Designing a minibinder for S-adenosylmethionine decarboxylase proenzyme

The target is S-adenosylmethionine decarboxylase proenzyme from a Betaproteobacteria bacterium.

Target sequence: MTRHAALSAPENESARRAVLGSQVVLDLYECETRHLDDIEWVEKTLVNAARVAGATIVETVFHKFAPWGISGVVVIAESHLAIHIWPENRYAAIDLFTCGENVQIDAACAFLTRAFRSKRPVRRRFTRGDHAGAPSRARRALPSRRQGCSLQTTESAK

Starting binder sequence: GSEERRALLLFIIVASHFAMAEEENPSNFAEAEELLRLFARLTPEQRREFLADFIRLLEEQPLSPNEILEILLRELREIDRERRR

All structures and binding outcomes here are computed predictions, not measurements.

Design 1. Problem: What happens when the starting binder changes leucine 9 to asparagine, serine 16 to tyrosine and leucine 58 to threonine? Solution: The design scores far below the start, which remains the current lead. Originally, Leu9 rests on target Val61 and Val73, Leu58 meets target His63, and Ser16 grazes target His84. The variant cannot be placed reliably, so lost hydrophobic packing is only a possible explanation.

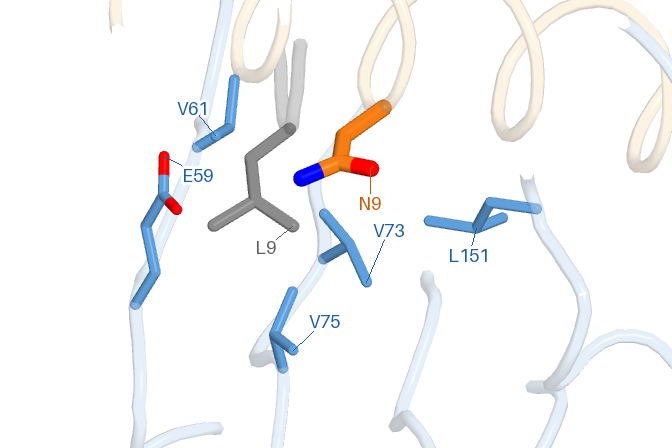
Binder leucine 9 (gray) to asparagine (orange), with target residues including Val61 and Val73 in blue. Only one of the repeated predictions is pictured each time, with dashes for its possible hydrogen bonds; a bond that most other predictions lack is treated as absent in the text.

Design 2. Problem: How does changing binder glutamate 22 to proline fare? Solution: It is predicted to be helpful and gives the new lead. Glu22, in a loop, has no lasting partner, whereas Pro22 lies against target Trp86 and Tyr91. The binder shifts, and its Ala21 also reaches that tryptophan. Proline's ring probably suits these aromatic faces and may stiffen the loop.

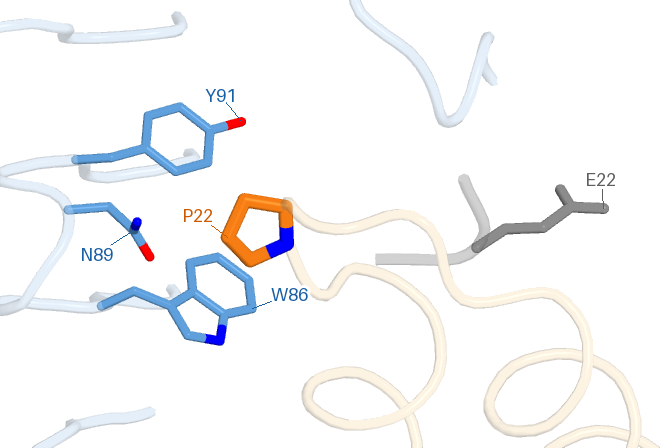
Binder glutamate 22 to proline, overlaid in the new pose, with target Trp86, Asn89 and Tyr91.

Design 3. Problem: What about proline 65 to methionine, in the binder's fourth helix? Solution: This scores below the current lead, so Pro65 stays. Both side chains touch target Phe65, leaving the drop unexplained by contacts. The binder does move, perhaps to accommodate the longer methionine.

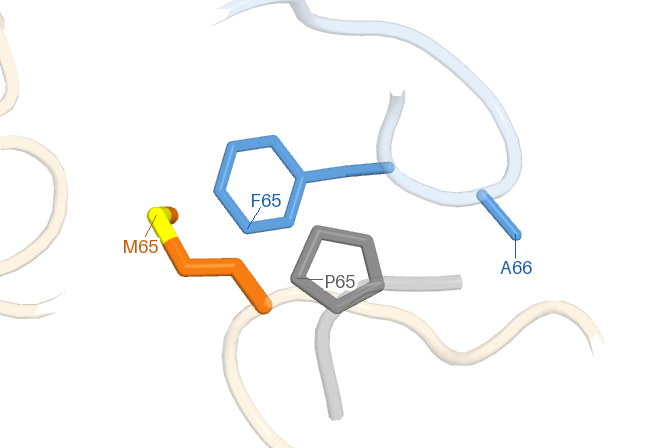
Binder proline 65 to methionine, with target Phe65 and Ala66.

Design 4. Problem: What follows from changing binder leucine 9 to isoleucine, valine 14 to alanine and leucine 58 to isoleucine? Solution: The set is predicted to be harmful and is dropped. In a shifted pose, Ile9 and Ile58 still meet target Val61 and His63, respectively. Val14 sits against target His63 and Phe65, but Ala14 only brushes the latter. That thinner packing may be the cost, though no substitution is isolated.

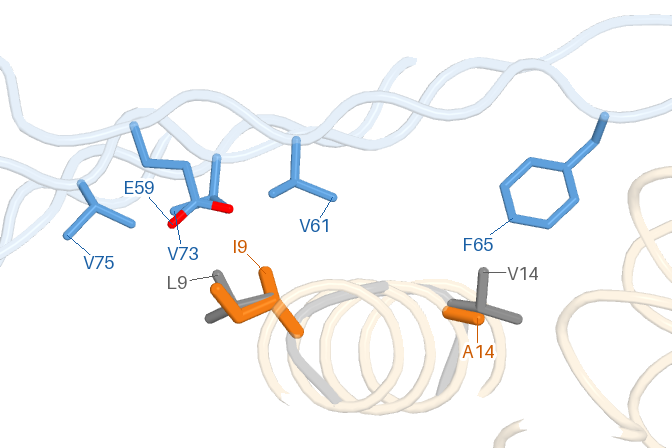
Binder leucine 9 to isoleucine and valine 14 to alanine, overlaid in the new pose, with target Val61 and Phe65.

Design 5. Problem: How do leucine 10 to asparagine and methionine 20 to leucine fare in the binder's first helix? Solution: They score about level with the current lead and are not kept. Asn10 retains Leu10's contact with target Val61 but loses His63, while Leu20, like methionine, covers target His84 and Trp86. The binder shifts and its Asn25 hydrogen-bonds to target Glu88 and Asn89, possibly compensating.

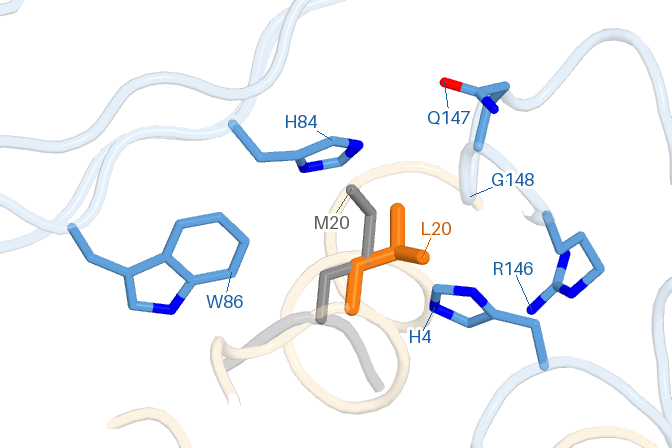
Binder methionine 20 to leucine, overlaid in the new pose, with target His84 and Trp86.

Design 6. Problem: What does binder arginine 5 to lysine do? Solution: It is predicted to be harmless, and the current lead stands. The salt bridge to target Glu59 disappears, suggesting it is dispensable here. As the binder resettles, its Leu9 gains target Val73 and its Leu10 leaves target His63.

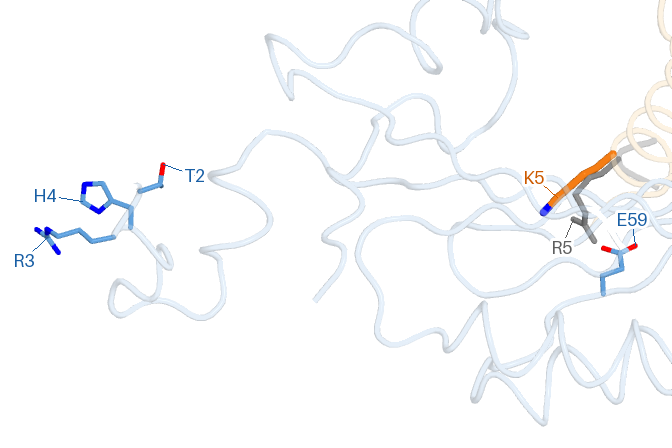
Binder arginine 5 to lysine, with target Glu59.

Design 7. Problem: What if the binder changes histidine 17 to serine, proline 65 to valine and isoleucine 68 to methionine? Solution: The result scores far below the current lead and is discarded. His17 nestles against target Phe65 and Trp86 and hydrogen-bonds to Ser71 and Trp86; the smaller Ser17 bonds only to target His84. Target Phe65 also loses binder residue 65 and is hardly reached by Met68. In the altered pose, binder Ala21 leaves target Trp86, and binder Pro22 leaves target Tyr91. Uncovering these aromatic rings plausibly explains the fall.

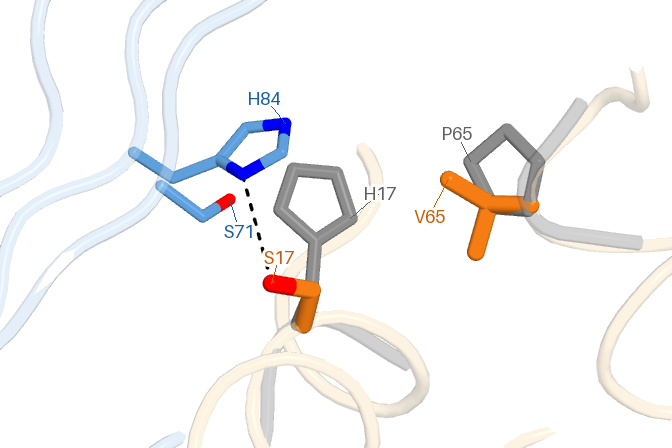
Binder histidine 17 to serine and proline 65 to valine, overlaid in the new pose, with target Ser71 and His84.

Design 8. Problem: How does the binder respond to arginine 6 to alanine, leucine 8 to arginine and leucine 63 to proline? Solution: These are predicted to be very harmful, and none is kept. In the current lead, Arg6 forms a salt bridge with target Glu59, bonds to the Thr60 backbone and touches Val61. Binder Leu63 shares a backbone hydrogen bond with target Ala66, while binder Leu8 has no stable partner. No dependable pose emerges for the variant, but alanine cannot replace arginine's polar interactions, and proline may distort the loop.

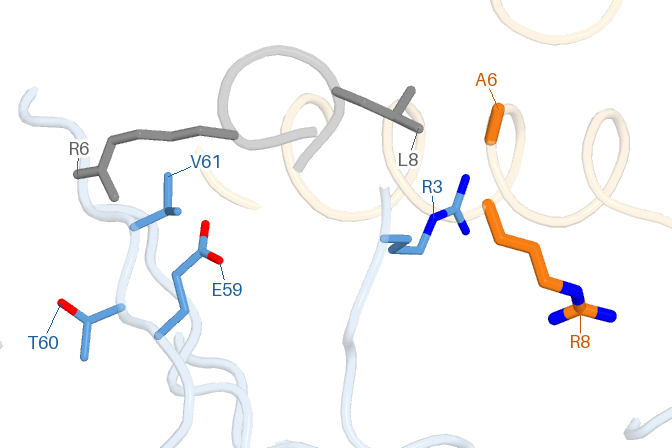
Binder leucine 8 to arginine and arginine 6 to alanine, overlaid on the earlier pose, with target Glu59, Thr60 and Val61.

Design 9. Problem: Where does binder isoleucine 68 to tyrosine land? Solution: It scores about even with the current lead, so Ile68 stays. Tyr68 keeps target Phe65 and adds packing and a hydrogen bond with His63. The shifted binder gains a backbone bond from Ser64 to target Ala66, but its Leu10 and Met20 lose target His63 and Trp86, respectively. Gains and losses may cancel.

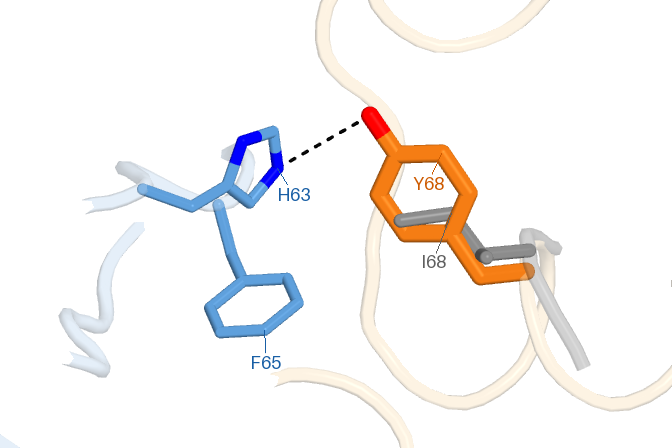
Binder isoleucine 68 to tyrosine, with target His63 and Phe65.

Design 10. Problem: What comes of binder arginine 6 to lysine, isoleucine 13 to leucine and glutamate 24 to glycine? Solution: The trio is predicted to be harmless but is not adopted. Lys6 trades arginine's network for simple contact with target Glu59. Leu13 keeps target Val61, Gly72 and Val73 but loses Ser71, and binder Val14 leaves target His63. Binder position 24 remains unengaged. The contacts do not explain why these losses are tolerated.

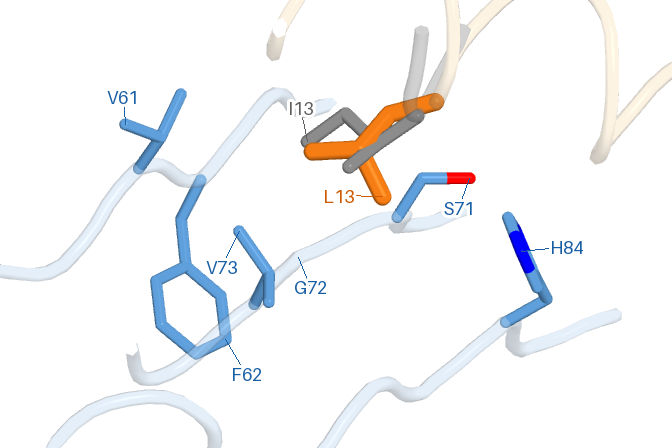
Binder isoleucine 13 to leucine, with target Val61, Ser71, Gly72 and Val73.

Design 11. Problem: What about alanine 21 to tryptophan with proline 22 to serine in the binder's loop? Solution: The pair scores far below the current lead and is rejected. Trp21 touches target Trp86 as alanine does, but Ser22 gives up proline's hold on target Trp86 and Tyr91. This fits a role for the proline ring, although tryptophan's bulk may also matter.

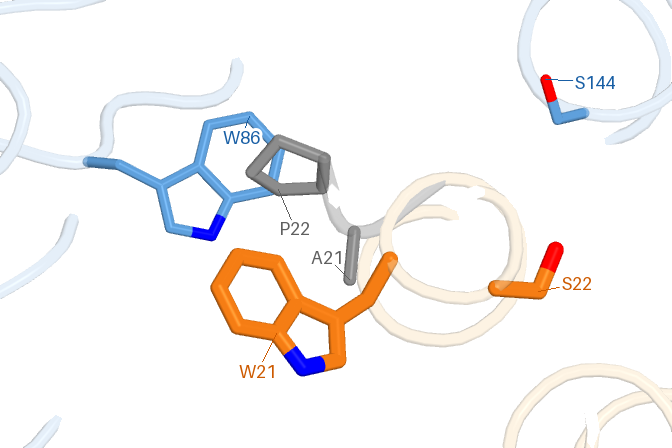
Binder proline 22 to serine and alanine 21 to tryptophan, overlaid in the new pose, with target Trp86.

Design 12. Problem: How does binder isoleucine 13 to leucine fare alongside glutamate 23 to asparagine? Solution: This scores above the current lead and replaces it. Leu13 keeps target Val61, Ser71, Gly72 and Val73 and adds His84. Binder Asn23 skims target Asn89, where glutamate has no steady partner. The pose shifts, and binder Val14 leaves target His63. Leucine's reach may help, but it also appears in the neutral design 10, so neither substitution earns sole credit.

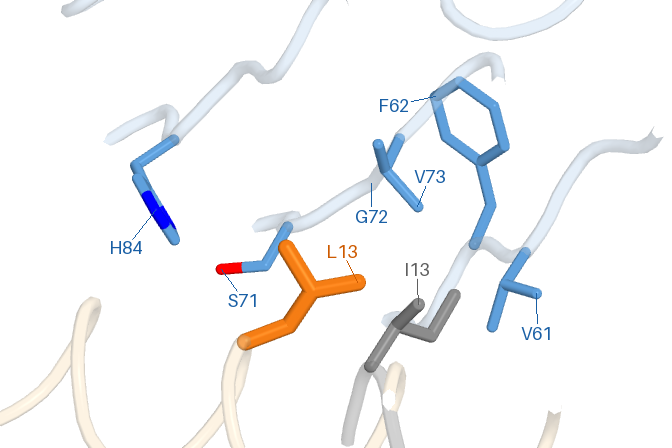
Binder isoleucine 13 to leucine, with target Val61, Val73 and His84.

Design 13. Problem: What results from binder arginine 5 to histidine, isoleucine 12 to phenylalanine and leucine 58 to asparagine? Solution: Predicted to be harmful, they are left behind. His5 swaps the salt bridge to target Glu59 for a hydrogen bond, and binder position 12 stays unengaged. Asn58 keeps target His63 and adds a hydrogen bond to it, while binder Pro62 gains target Ala66. These contacts offer no clear cause.

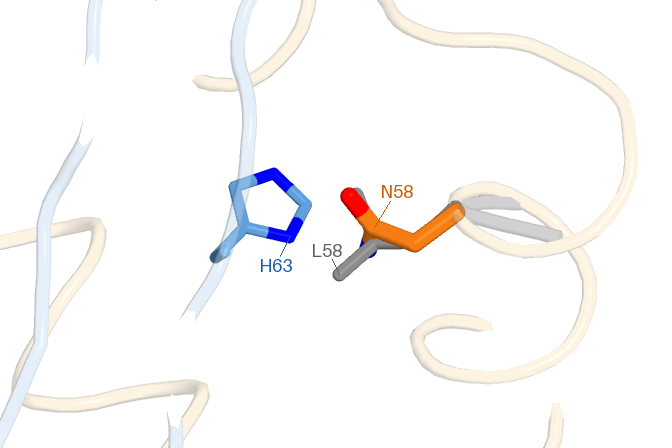
Binder leucine 58 to asparagine, overlaid in the new pose, with target His63.

Design 14. Problem: And binder arginine 5 to threonine with leucine 63 to asparagine? Solution: The design scores below the current lead, which stays. Thr5 loses the salt bridge to target Glu59, while Asn63 preserves the backbone bond to target Ala66. Since design 6 loses that bridge harmlessly, the cause may lie elsewhere, perhaps in threonine's weaker helix preference or the loss of a hydrophobic loop residue.

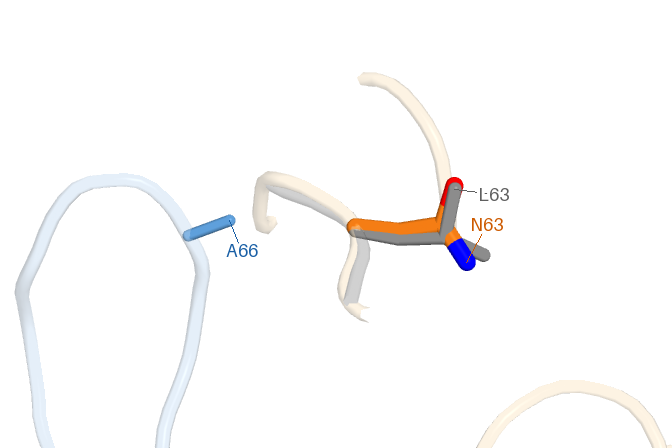
Binder leucine 63 to asparagine, with target Ala66.

Design 15. Problem: What do binder alanine 19 to leucine and leucine 36 to lysine do? Solution: They score far below the current lead and are dropped. Leu36, in the second helix, leans on target Leu142, which Ala19 also grazes; neither replacement holds a contact. The binder moves, separating its Met20 from target Trp86 and its Pro22 from target Asn89. Added bulk or a charge at a hydrophobic spot could be responsible.

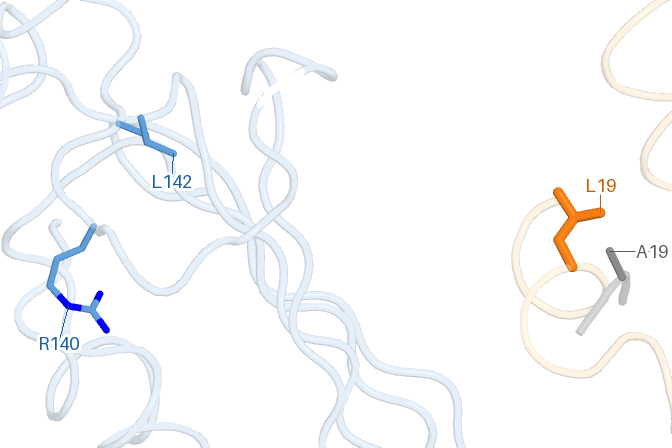
Binder alanine 19 to leucine, with target Arg140 and Leu142.

Design 16. Problem: What if the binder changes serine 16 to glutamate, phenylalanine 29 to glutamate and proline 65 to alanine? Solution: The combination is predicted to be helpful and becomes the current lead. Where Ser16 only brushes target His84 and Leu142, Glu16 presses against both and hydrogen-bonds to the histidine. Binder Glu29 loses a faint contact with target Pro143, and binder Ala65 keeps target Phe65. In the shifted pose, binder Ser64 gains a backbone bond to target Ala66. The new bonds may explain the gain, though the substitutions are not tested separately.

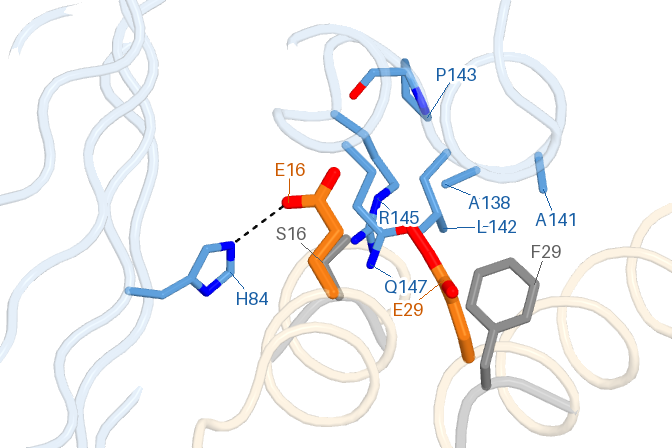
Binder serine 16 to glutamate and phenylalanine 29 to glutamate, with target His84, Leu142 and Pro143.

Design 16 is the best overall, carrying the substitutions from designs 2, 12 and 16. It scores far above the start, with a confidently predicted interface.

Final binder sequence: GSEERRALLLFILVAEHFAMAPNENPSNEAEAEELLRLFARLTPEQRREFLADFIRLLEEQPLSANEILEILLRELREIDRERRR

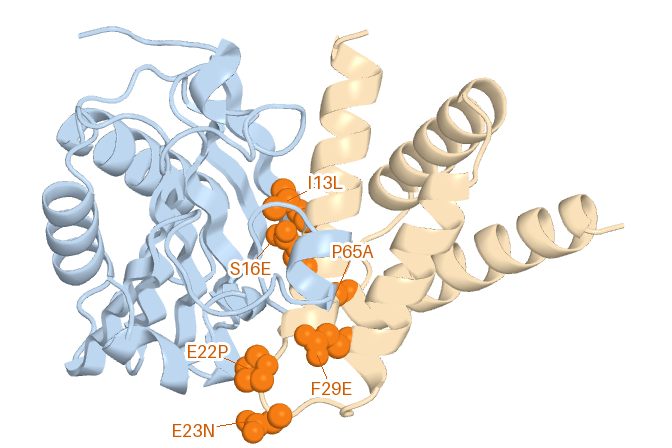
The final complex, with the target pale blue, the binder pale orange and side chains that differ from the start as orange spheres.

The predictions favor a first helix that lays hydrophobic side chains at positions 9, 10, 13 and 14 across target Val61, Val73 and Phe65. Polar binder residues meet specific partners: Arg6 pairs with target Glu59, Glu16 with target His84, and His17 with target Ser71 and Trp86. Binder Met20, Ala21 and Pro22 gather around target Trp86, and that proline is the only individually demonstrated predicted gain.

Elsewhere, the favored binder has Leu36 on target Leu142, Leu58 on target His63, and backbone bonds from positions 63 and 64 to target Ala66. Against target Phe65 it places a compact residue at 65 and isoleucine at 68, where tyrosine is also tolerated. The predictions disfavor methionine at binder position 65. Less certainly, because the substitutions come in groups, they disfavor shrinking binder residues 14 or 17, alanine at 6, bulk at 19 or 21, and polar replacements at 9, 22, 36 or 58.